Interviewer: The target is a bacterial type II toxin-antitoxin system mRNA interferase toxin of the RelE/StbE family: MVLFLTKTFQKNFQKLPKNIQTKVENSLRKIHLNPYTGKKLLGELEGEFSFRLGKYRIIYFIYREKNIWIETVRHRKDVYKKK

The starting antibody Fv, numbered sequentially along each chain, is: VH: EVKLEESGGGLVQPGGSMKLSCAASGFTFELRFMDWVRQSPEKGLEWVAEILAEKYSYAIHYAESVKGRFTVSRDDSKSSVYLQMNSLRAEDTGIYYCSGYFFLYWGQGTLVTVSA VL: QVVLTQSPGIMSASPGEKVTITCSASSSVSYMYWFQQKPGTSPKLWIYSTSKLASGVPARFRGSGSGTSYSLTISRMEAEDAATYYCQQRSSDEITFGGGTKLEIK

Predicted starting complex, target first:
Amino acid sequence: MVLFLTKTFQKNFQKLPKNIQTKVENSLRKIHLNPYTGKKLLGELEGEFSFRLGKYRIIYFIYREKNIWIETVRHRKDVYKKK
Amino acid sequence: EVKLEESGGGLVQPGGSMKLSCAASGFTFELRFMDWVRQSPEKGLEWVAEILAEKYSYAIHYAESVKGRFTVSRDDSKSSVYLQMNSLRAEDTGIYYCSGYFFLYWGQGTLVTVSA
Amino acid sequence: QVVLTQSPGIMSASPGEKVTITCSASSSVSYMYWFQQKPGTSPKLWIYSTSKLASGVPARFRGSGSGTSYSLTISRMEAEDAATYYCQQRSSDEITFGGGTKLEIK
């Protein structure tokens, strides 16, 4: 599978403390190796997942088992705000 | 209530062009994939094209049978998806459905007939 | 491209009968999706992610399988289950459907 970083993820990632950025990069490596390691979210028809990293969540989408789109990284309190 | 409403079908000669529209309401259209699927007695259900949401850069995929001839597009401000069909062939005849939210929602379909 | 072959093409079943419809894939897929269609209507998502029933689908329906072999089962046929059923895969570059199974009530 090929892994893509969205513009939203890149913006959110740049705002993170450097030590958290390193942990996020390691988490992306784990997701790339095993894309189904995260928790499947509501709207499972579209394949959205959440990977837990302490207080943070990495939201990603597995498109037709071909591509992994890293949508955002957010503090867990903010994960379901977008409506 | 969720509604998908296709329009623009009709009779067209081989080699001709036609543009289909699909107007959506009742769900978060701008966050969802939209697909075109066609149906004929000879081929059954046949996926045509898919357009992803803005957060996925509006990525587009086509069935090989229509690649280069058909163009899918969307206008999130109008909650609408479109299918521009060029160089039409008899084998493109069928009922064209728009489908949303990864095939959960379907319109009623619009008939496209490609005949001399 | 993944070719989906449904069997049988047409079948009839009496009320209360167990029904099994199969879908064979030309190469391995991770999940199968099933649609129900009645004459003059659009397809309806019926079973998703191999075994999960869409909203409003009766509990007598069951989906199962893995790899290249998938099935839709009705534990006890009802008259309202008469329809054409299509399998669909979303694992390959092209999304493809099976040819359909027309299920009739006796």
């Amino acid at each position: 599978m090929v892994l893509f970083l969205t513009k939203t993820f890149q913006k959110n990632f740049q705002k993170l403390p450097k030590n958290i950025q390193t942990k996020v990069e390691n988490s992306l490596r784990k997701i790339h190796l095993n894309p189904y390691t995260g928790k499947k979210l509501l709207g499972e028809l579209e394949g959205e997942f959440s990977f837990r990293l302490g207080k943070y969540r990495i939201i990603y989408f597995i498109y037709r088992e071909k591509n992994i789109w890293i949508e955002t990284v957010r503090h867990r309190k903010d994960v379901y705000k977008k409506k | 209530e969720v509604k998908l409403e296709e329009s623009g079908g009709g009779l067209v000669q081989p080699g001709g062009s036609m543009k289909l529209s699909c107007a959506a309401s009742g769900f978060t259209f701008e966050l969802r994939f939209m697909d075109w699927v066609r149906q004929s007695p000879e081929k059954g259900l046949e996926w045509v094209a898919e357009i992803l949401a803005e957060k996925y850069s509006y990525a587009i995929h086509y069935a090989e049978s229509v690649k280069g001839r058909f163009t899918v597009s969307r206008d999130d401000s109008k909650s609408s998806v479109y299918l521009q069909m060029n160089s039409l062939r008899a084998e493109d005849t069928g009922i064209y459905y728009c489908s949303g939210y990864f095939f959960l929602y379907w319109g009623q379909g619009t008939l496209v007939t490609v005949s001399a | 491209q993944v070719v989906l072959t449904q069997s049988p093409g047409i079948m009839s079943a009496s009320p209360g009968e167990k029904v099994t419809i199969t879908c064979s894939a030309s190469s391995s897929v991770s999940y199968m999706y099933w649609f129900q269609q009645k004459p003059g209507t659009s397809p309806k998502l019926w079973i998703y992610s191999t075994s999960k029933l869409a909203s409003g689908v009766p509990a007598r329906f069951r989906g199962s399988g893995s790899g290249t072999s998938y099935s839709l089962t009705i534990s006890r046929m009802e008259a309202e289950d008469a329809a054409t059923y299509y399998c669909q895969q979303r694992s390959s570059d092209e999304i493809t459907f099976g040819g359909g199974t027309k299920l009739e009530i006796k």

Designer: All structures and outcomes here are computed rather than measured, with each substitution's effect inferred from a model's assessment of the interface.

Interviewer: What happens with heavy E50Q and heavy Y56F, both in CDR-H2?

Designer: Predicted binding is weaker. In the starting design, heavy E50 forms a salt bridge with target R64 and hydrogen-bonds to target Y63, while heavy Y56 hydrogen-bonds to target E71. The substitutions remove the charge and the hydroxyl involved. Either loss could matter, but the model cannot place this candidate reliably, so its contacts are unknown.

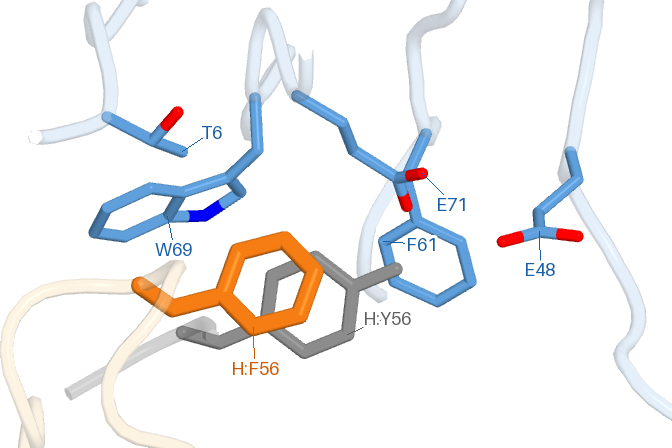
Heavy Y56F near target F61, W69 and E71, with the old side chain gray, the new one orange and target residues blue. Here and below, any dashes link polar atoms that lie close in one sampled model; the text follows the consensus of the predictions, so the two can differ.

Interviewer: How about heavy L104K in CDR-H3 with light S91E in CDR-L3?

Designer: This candidate comes out ahead in the prediction and becomes the baseline. Heavy K104 rests against target L45, as the leucine does. Light 91 trades a hydrogen bond to target E65 for packing against E65 and K66, and light Y33 replaces light S30 as a hydrogen-bond partner of E65. Lysine may suit the acidic target loop around L45, but neither substitution can be credited alone.

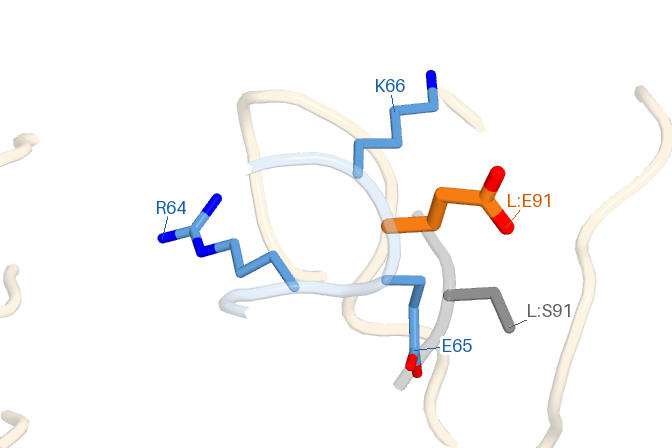
Light S91E beside target R64, E65 and K66.

Interviewer: And light Y33N in CDR-L1, together with light I95V in CDR-L3?

Designer: That is a poorer predicted binder. Asparagine does not keep the tyrosine's hydrogen bond to target E65, and valine only grazes target R64, where isoleucine packs. Both replacements probably lack the reach, and new contacts with target E44 and E46 do not compensate.

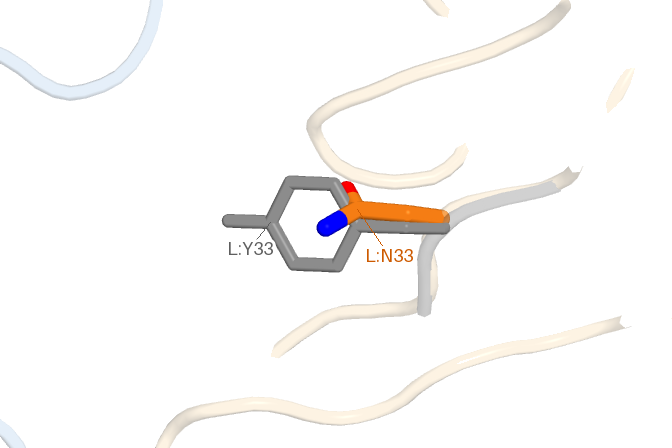
Light Y33N, with the old binder laid onto the new pose and no target residue close enough to draw.

Interviewer: What do heavy L52V in CDR-H2 and heavy F102D in CDR-H3 do?

Designer: Together they are predicted to diminish binding. Valine still packs against target Y63, but aspartate gives up the phenylalanine's packing on target L45 and F61. Burying a carboxylate by this hydrophobic patch, close to target E46, is the likelier cost, although the pairing leaves that unproven.

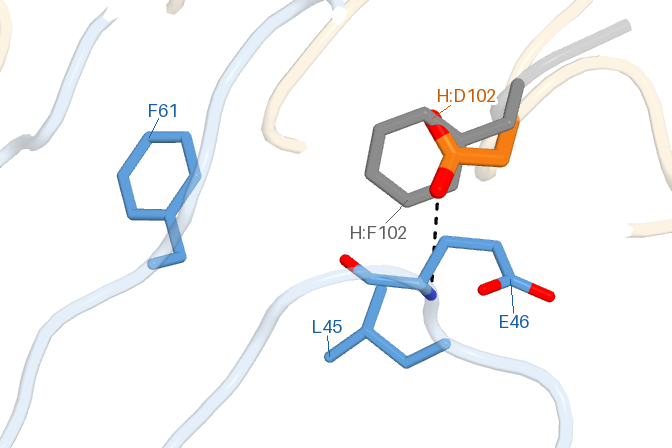
Heavy F102D with target L45, E46 and F61.

Interviewer: What about heavy R32P in CDR-H1?

Designer: It is predicted to be harmless, with no clear gain, so the baseline keeps arginine. In this pose heavy R32 has no lasting contact to lose. Proline adds packing against target F61, which apparently counts for little.

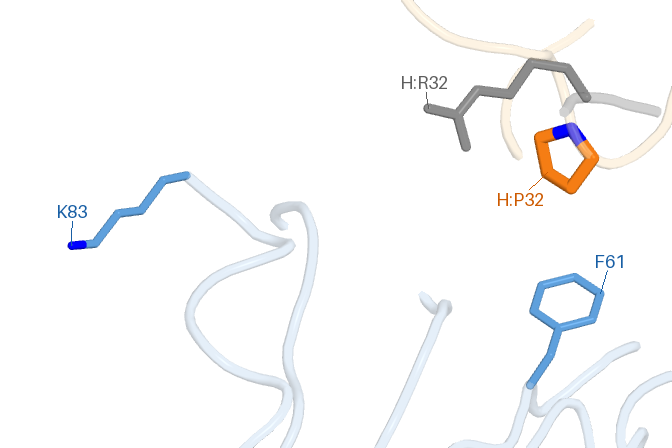
Heavy R32P near target F61 and K83.

Interviewer: How does light R90F in CDR-L3 fare?

Designer: It comes out behind in the prediction. Phenylalanine packs against target R64, which the arginine only brushes, and light D93 regains a salt bridge with target K66. However, light Y48 loses its packing on target E44, and light E91 its packing on K66. The local gain may come at the neighbours' expense.

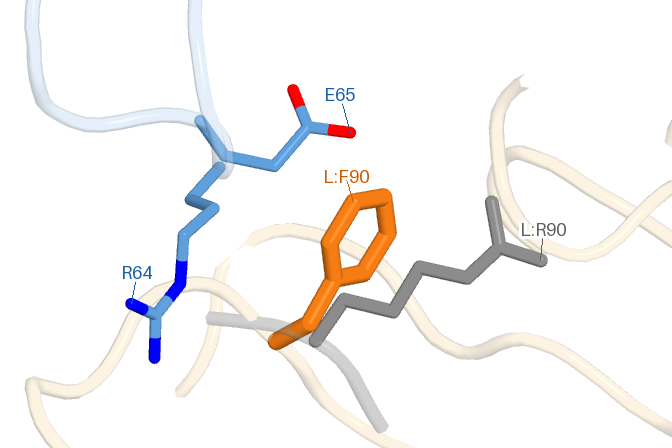
Light R90F beside target R64 and E65.

Interviewer: And proline at that position, light R90P?

Designer: Predicted binding is much weaker, and no dependable pose emerges. The arginine's slight contact with target R64 cannot explain so large a drop. Proline restricts the backbone and removes its amide hydrogen, so it may distort CDR-L3.

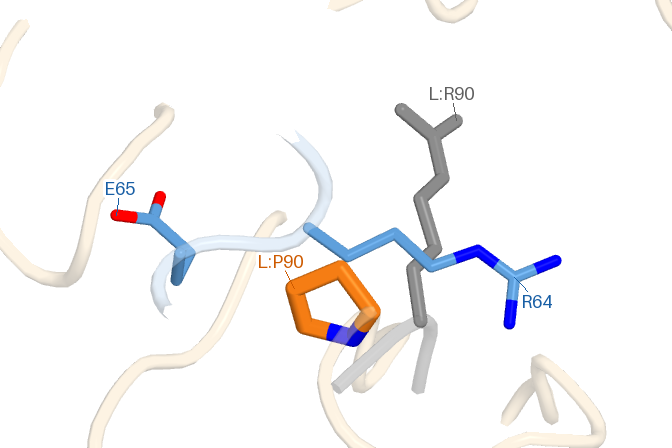
Light R90P with target R64 and E65.

Interviewer: What does light E91D do?

Designer: It is predicted to be harmful. Aspartate still packs against target E65, but no longer against K66, and its negative charge sits close to that of E65. Light Y33 also loses its hydrogen bond to E65. Glutamate's extra methylene plausibly lets it pack while holding its charge farther away.

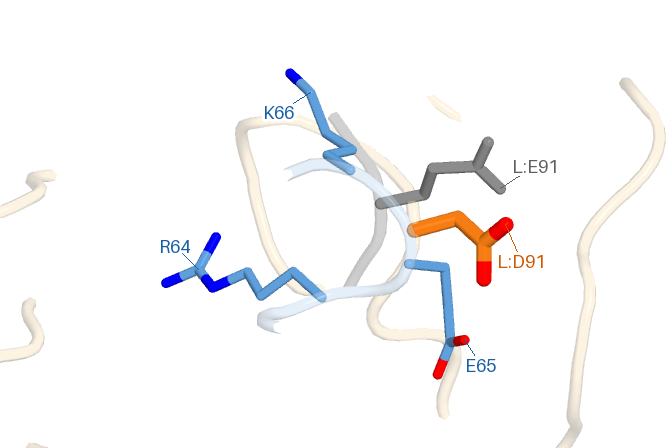
Light E91D next to target R64, E65 and K66.

Interviewer: How about heavy Y101F in CDR-H3 with light R90Y?

Designer: The candidate is a poorer predicted binder, and its placement is too uncertain to read contacts from. In the baseline, heavy Y101 has only marginal contact with target L45, as does light R90 with target R64. Their roles may be indirect, and the two effects cannot be separated.

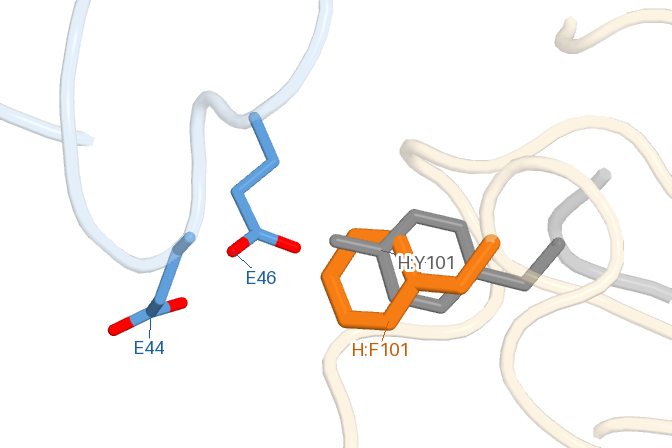
Heavy Y101F near target E44 and E46.

Interviewer: What if light R90P is combined with light E91K?

Designer: The pair comes out behind in the prediction. Proline makes only glancing contact with target R64. Light K91 forms a backbone-to-backbone hydrogen bond with target E65, but no salt bridge despite their opposite charges. Light S30 gains a hydrogen bond to E65, while light Y31 and Y33 lose their contacts with it, which may account for some of the cost.

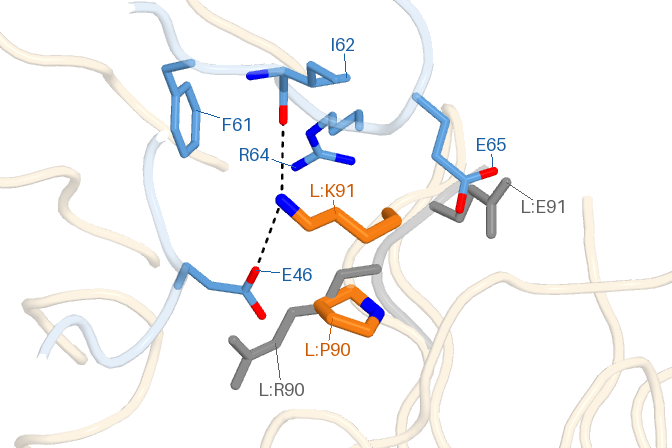
Light E91K and R90P near target R64 and E65, with the old binder laid onto the new pose.

Interviewer: What comes of heavy K55D in CDR-H2 plus light D93E in CDR-L3?

Designer: They are predicted to boost binding, and both enter the baseline. Heavy K55 forms salt bridges with target E48 and E71 but lies near the like charge of target K82. In a shifted pose, heavy D55 instead hydrogen-bonds to the backbone of target K7 and T8 and to the T8 side chain, while heavy E54 pairs with K7. Aspartate is often a good partner for the start of a helix, which may apply here. Light E93 swaps a backbone hydrogen bond to target R64 for a salt bridge with K66, so either substitution could contribute.

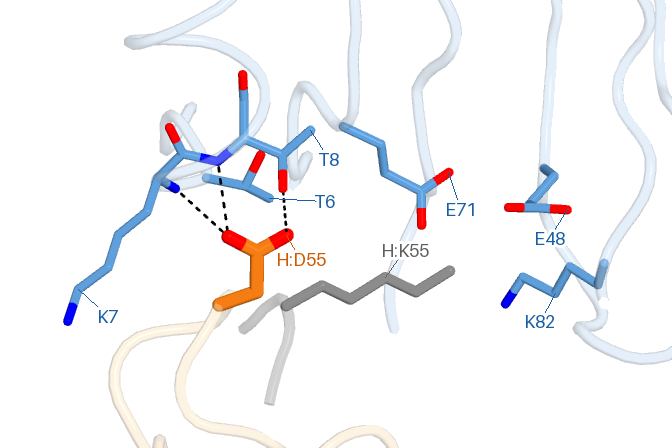
Heavy K55D among target K7, T8, E48, E71 and K82.

Interviewer: What about heavy L52A with the reversal heavy D55K?

Designer: This is a far poorer predicted binder. Alanine loses the leucine's packing on target Y63. The pose moves, and lysine recovers its salt bridges with target E48 and E71 while the hydrogen bonds to K7 and T8 disappear. That suggests the helix contacts are worth more than those salt bridges, though the alanine confounds the comparison.

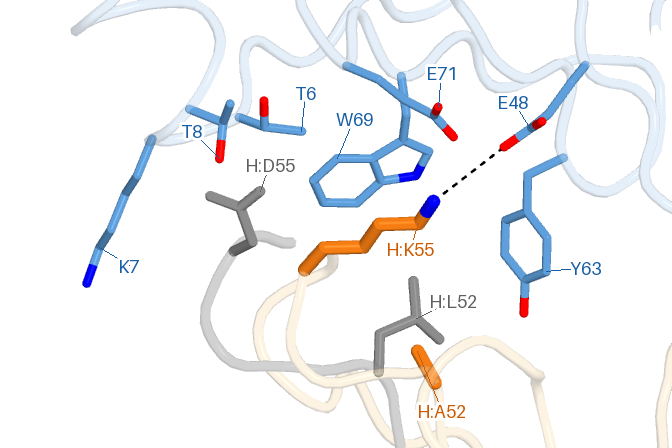
Heavy D55K and L52A with target K7, T8, E48, Y63 and E71.

Interviewer: And heavy Y56M with light S30E in CDR-L1?

Designer: Predicted binding is much weaker. Methionine keeps the packing on target F61 and W69, but loses the tyrosine's contact with T6 and its hydrogen bond to E71. The pose changes, and heavy D55 loses contacts with target K7 and T8. Light 30 has no consistent target contact before or after, so suspicion falls mainly on the lost tyrosine.

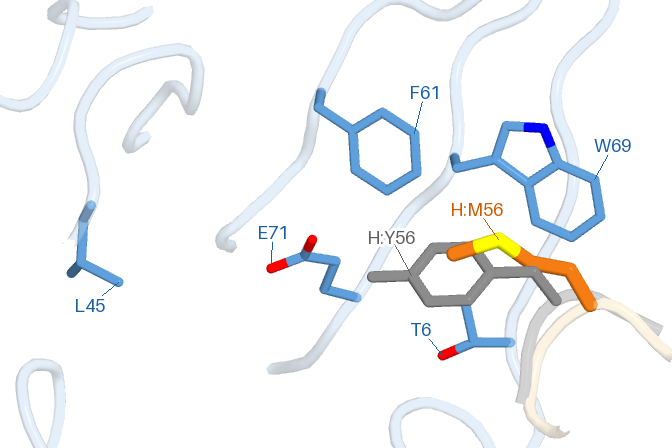
Heavy Y56M near target T6, F61, W69 and E71.

Interviewer: How does light K52F in CDR-L2 turn out?

Designer: It is predicted to be helpful and joins the baseline. The lysine has no stable target contact, whereas phenylalanine packs against target K40. An aromatic ring can lie along a lysine's hydrocarbon stem without bringing another positive charge near it. The pose also shifts: heavy R32 forms salt bridges with target E48 and E71, and heavy T28 meets target K82, although some contacts with target K7 and T8 are lost. The benefit may therefore extend beyond the ring itself.

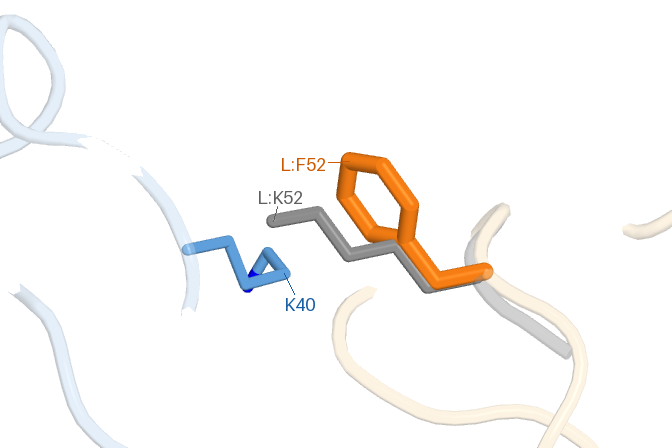
Light K52F and target K40, with the old binder laid onto the new pose.

Interviewer: What about light Y31E in CDR-L1 with light Y48R in the framework?

Designer: They come out behind in the prediction. Light Y31 hydrogen-bonds to target Y36 and packs against Y36 and E65, while light Y48 packs against target K40 and E46. The new glutamate forms a salt bridge with K40 but sits near the negative E46, which pairs with the new arginine. The pose shifts, and heavy R32 loses its salt bridges. The new charge pairs seem a poor exchange for aromatic packing.

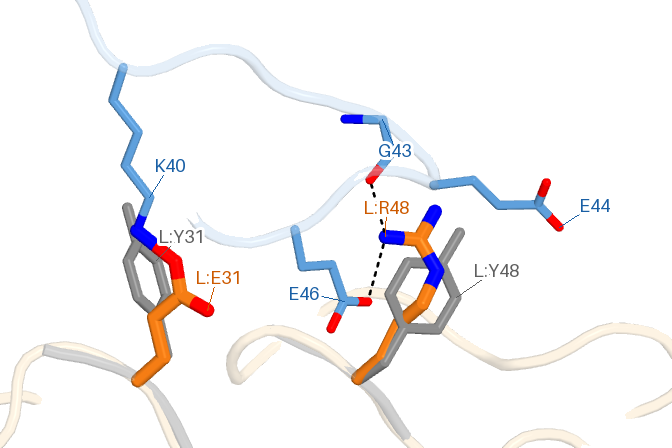
Light Y48R and Y31E near target K40, E44 and E46, with the old binder laid onto the new pose.

Interviewer: What does heavy L52A do by itself?

Designer: Predicted binding is stronger, so alanine is carried forward. Heavy 52 loses its contact with target Y63, but heavy F102 now packs there, leaving target G47 and E48. The smaller side chain may make room for that ring. This suggests the earlier drop with heavy D55K owes more to the lysine, although the baseline differs.

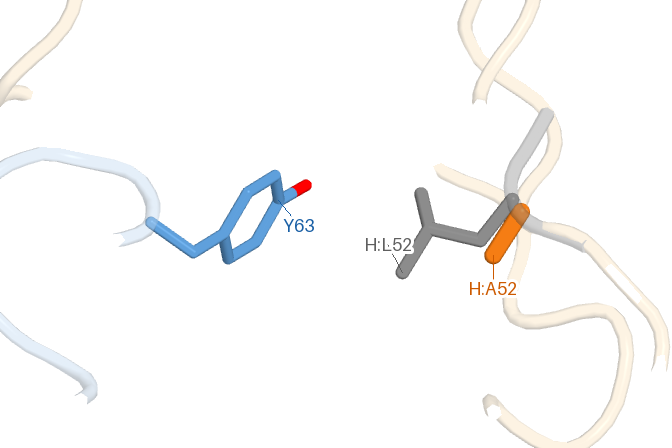
Heavy L52A beside target Y63.

Interviewer: And light Y31E by itself?

Designer: It comes out far behind in the prediction. Glutamate keeps a hydrogen bond to target Y36 but loses the packing on Y36 and E65. Light Y33 also loses its bond to E65, and light E91 its backbone bond to target K66. The ring appears to matter beyond its hydrogen bond, and added negative charge may be unwelcome near E65.

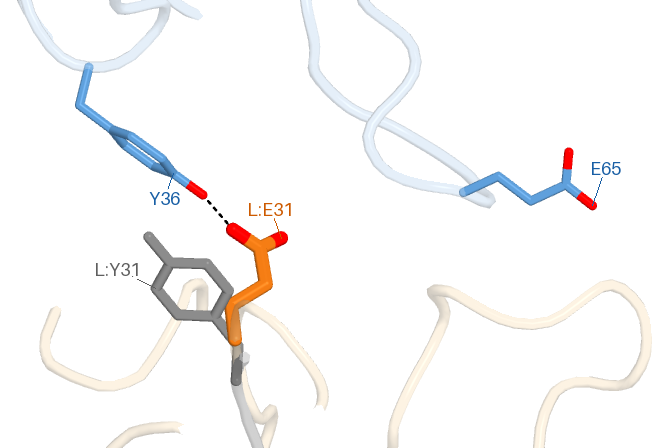
Light Y31E with target Y36 and E65.

Interviewer: What happens with light S92D in CDR-L3?

Designer: It is predicted to diminish binding sharply. Both residues make the same backbone hydrogen bond to target R64, so the contacts do not explain the result. Placing another acid between light E91 and E93 might strain the loop.

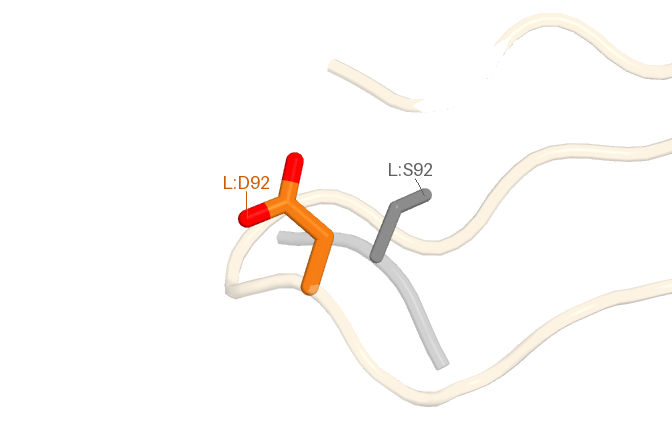
Light S92D, with no target residue close enough to draw.

Interviewer: Which design is best overall?

Designer: The baseline carrying heavy L52A, K55D and L104K with light K52F, S91E and D93E. It is a far better predicted binder than the start, with a confidently modelled interface.

Its sequence is: VH: EVKLEESGGGLVQPGGSMKLSCAASGFTFELRFMDWVRQSPEKGLEWVAEIAAEDYSYAIHYAESVKGRFTVSRDDSKSSVYLQMNSLRAEDTGIYYCSGYFFKYWGQGTLVTVSA VL: QVVLTQSPGIMSASPGEKVTITCSASSSVSYMYWFQQKPGTSPKLWIYSTSFLASGVPARFRGSGSGTSYSLTISRMEAEDAATYYCQQRESEEITFGGGTKLEIK

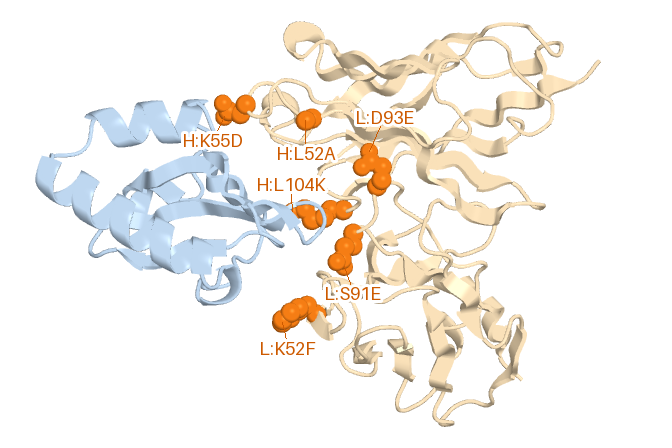
The whole final complex, with the target pale blue, the binder pale orange and side chains that differ from the start as orange spheres.

Interviewer: What does this target want from a binder?

Designer: The predictions favor aromatic residues at heavy 33, 56 and 102 over the patch formed by target F61, Y63 and W69, with a small alanine at heavy 52. Around that patch, heavy E50 engages target Y63 and R64, heavy D55 hydrogen-bonds to T8, heavy R32 pairs with E48 and E71, and heavy K104 bonds to the backbone of E44 and E46.

On the light chain, they favor tyrosine at 31 for target Y36 and E65, tyrosine at 33 for E65, and rings at 48 and 52 against K40. Light CDR-L3 meets target R64 to K66, often through its backbone, and fares best with light R90, E91, S92, E93 and I95.

The predictions argue against trading those rings for charges, putting aspartate at light 91 or 92, and replacing light R90 with proline or an aromatic residue. A new salt bridge alone is a poor guide, since several candidates gain one and still come out behind.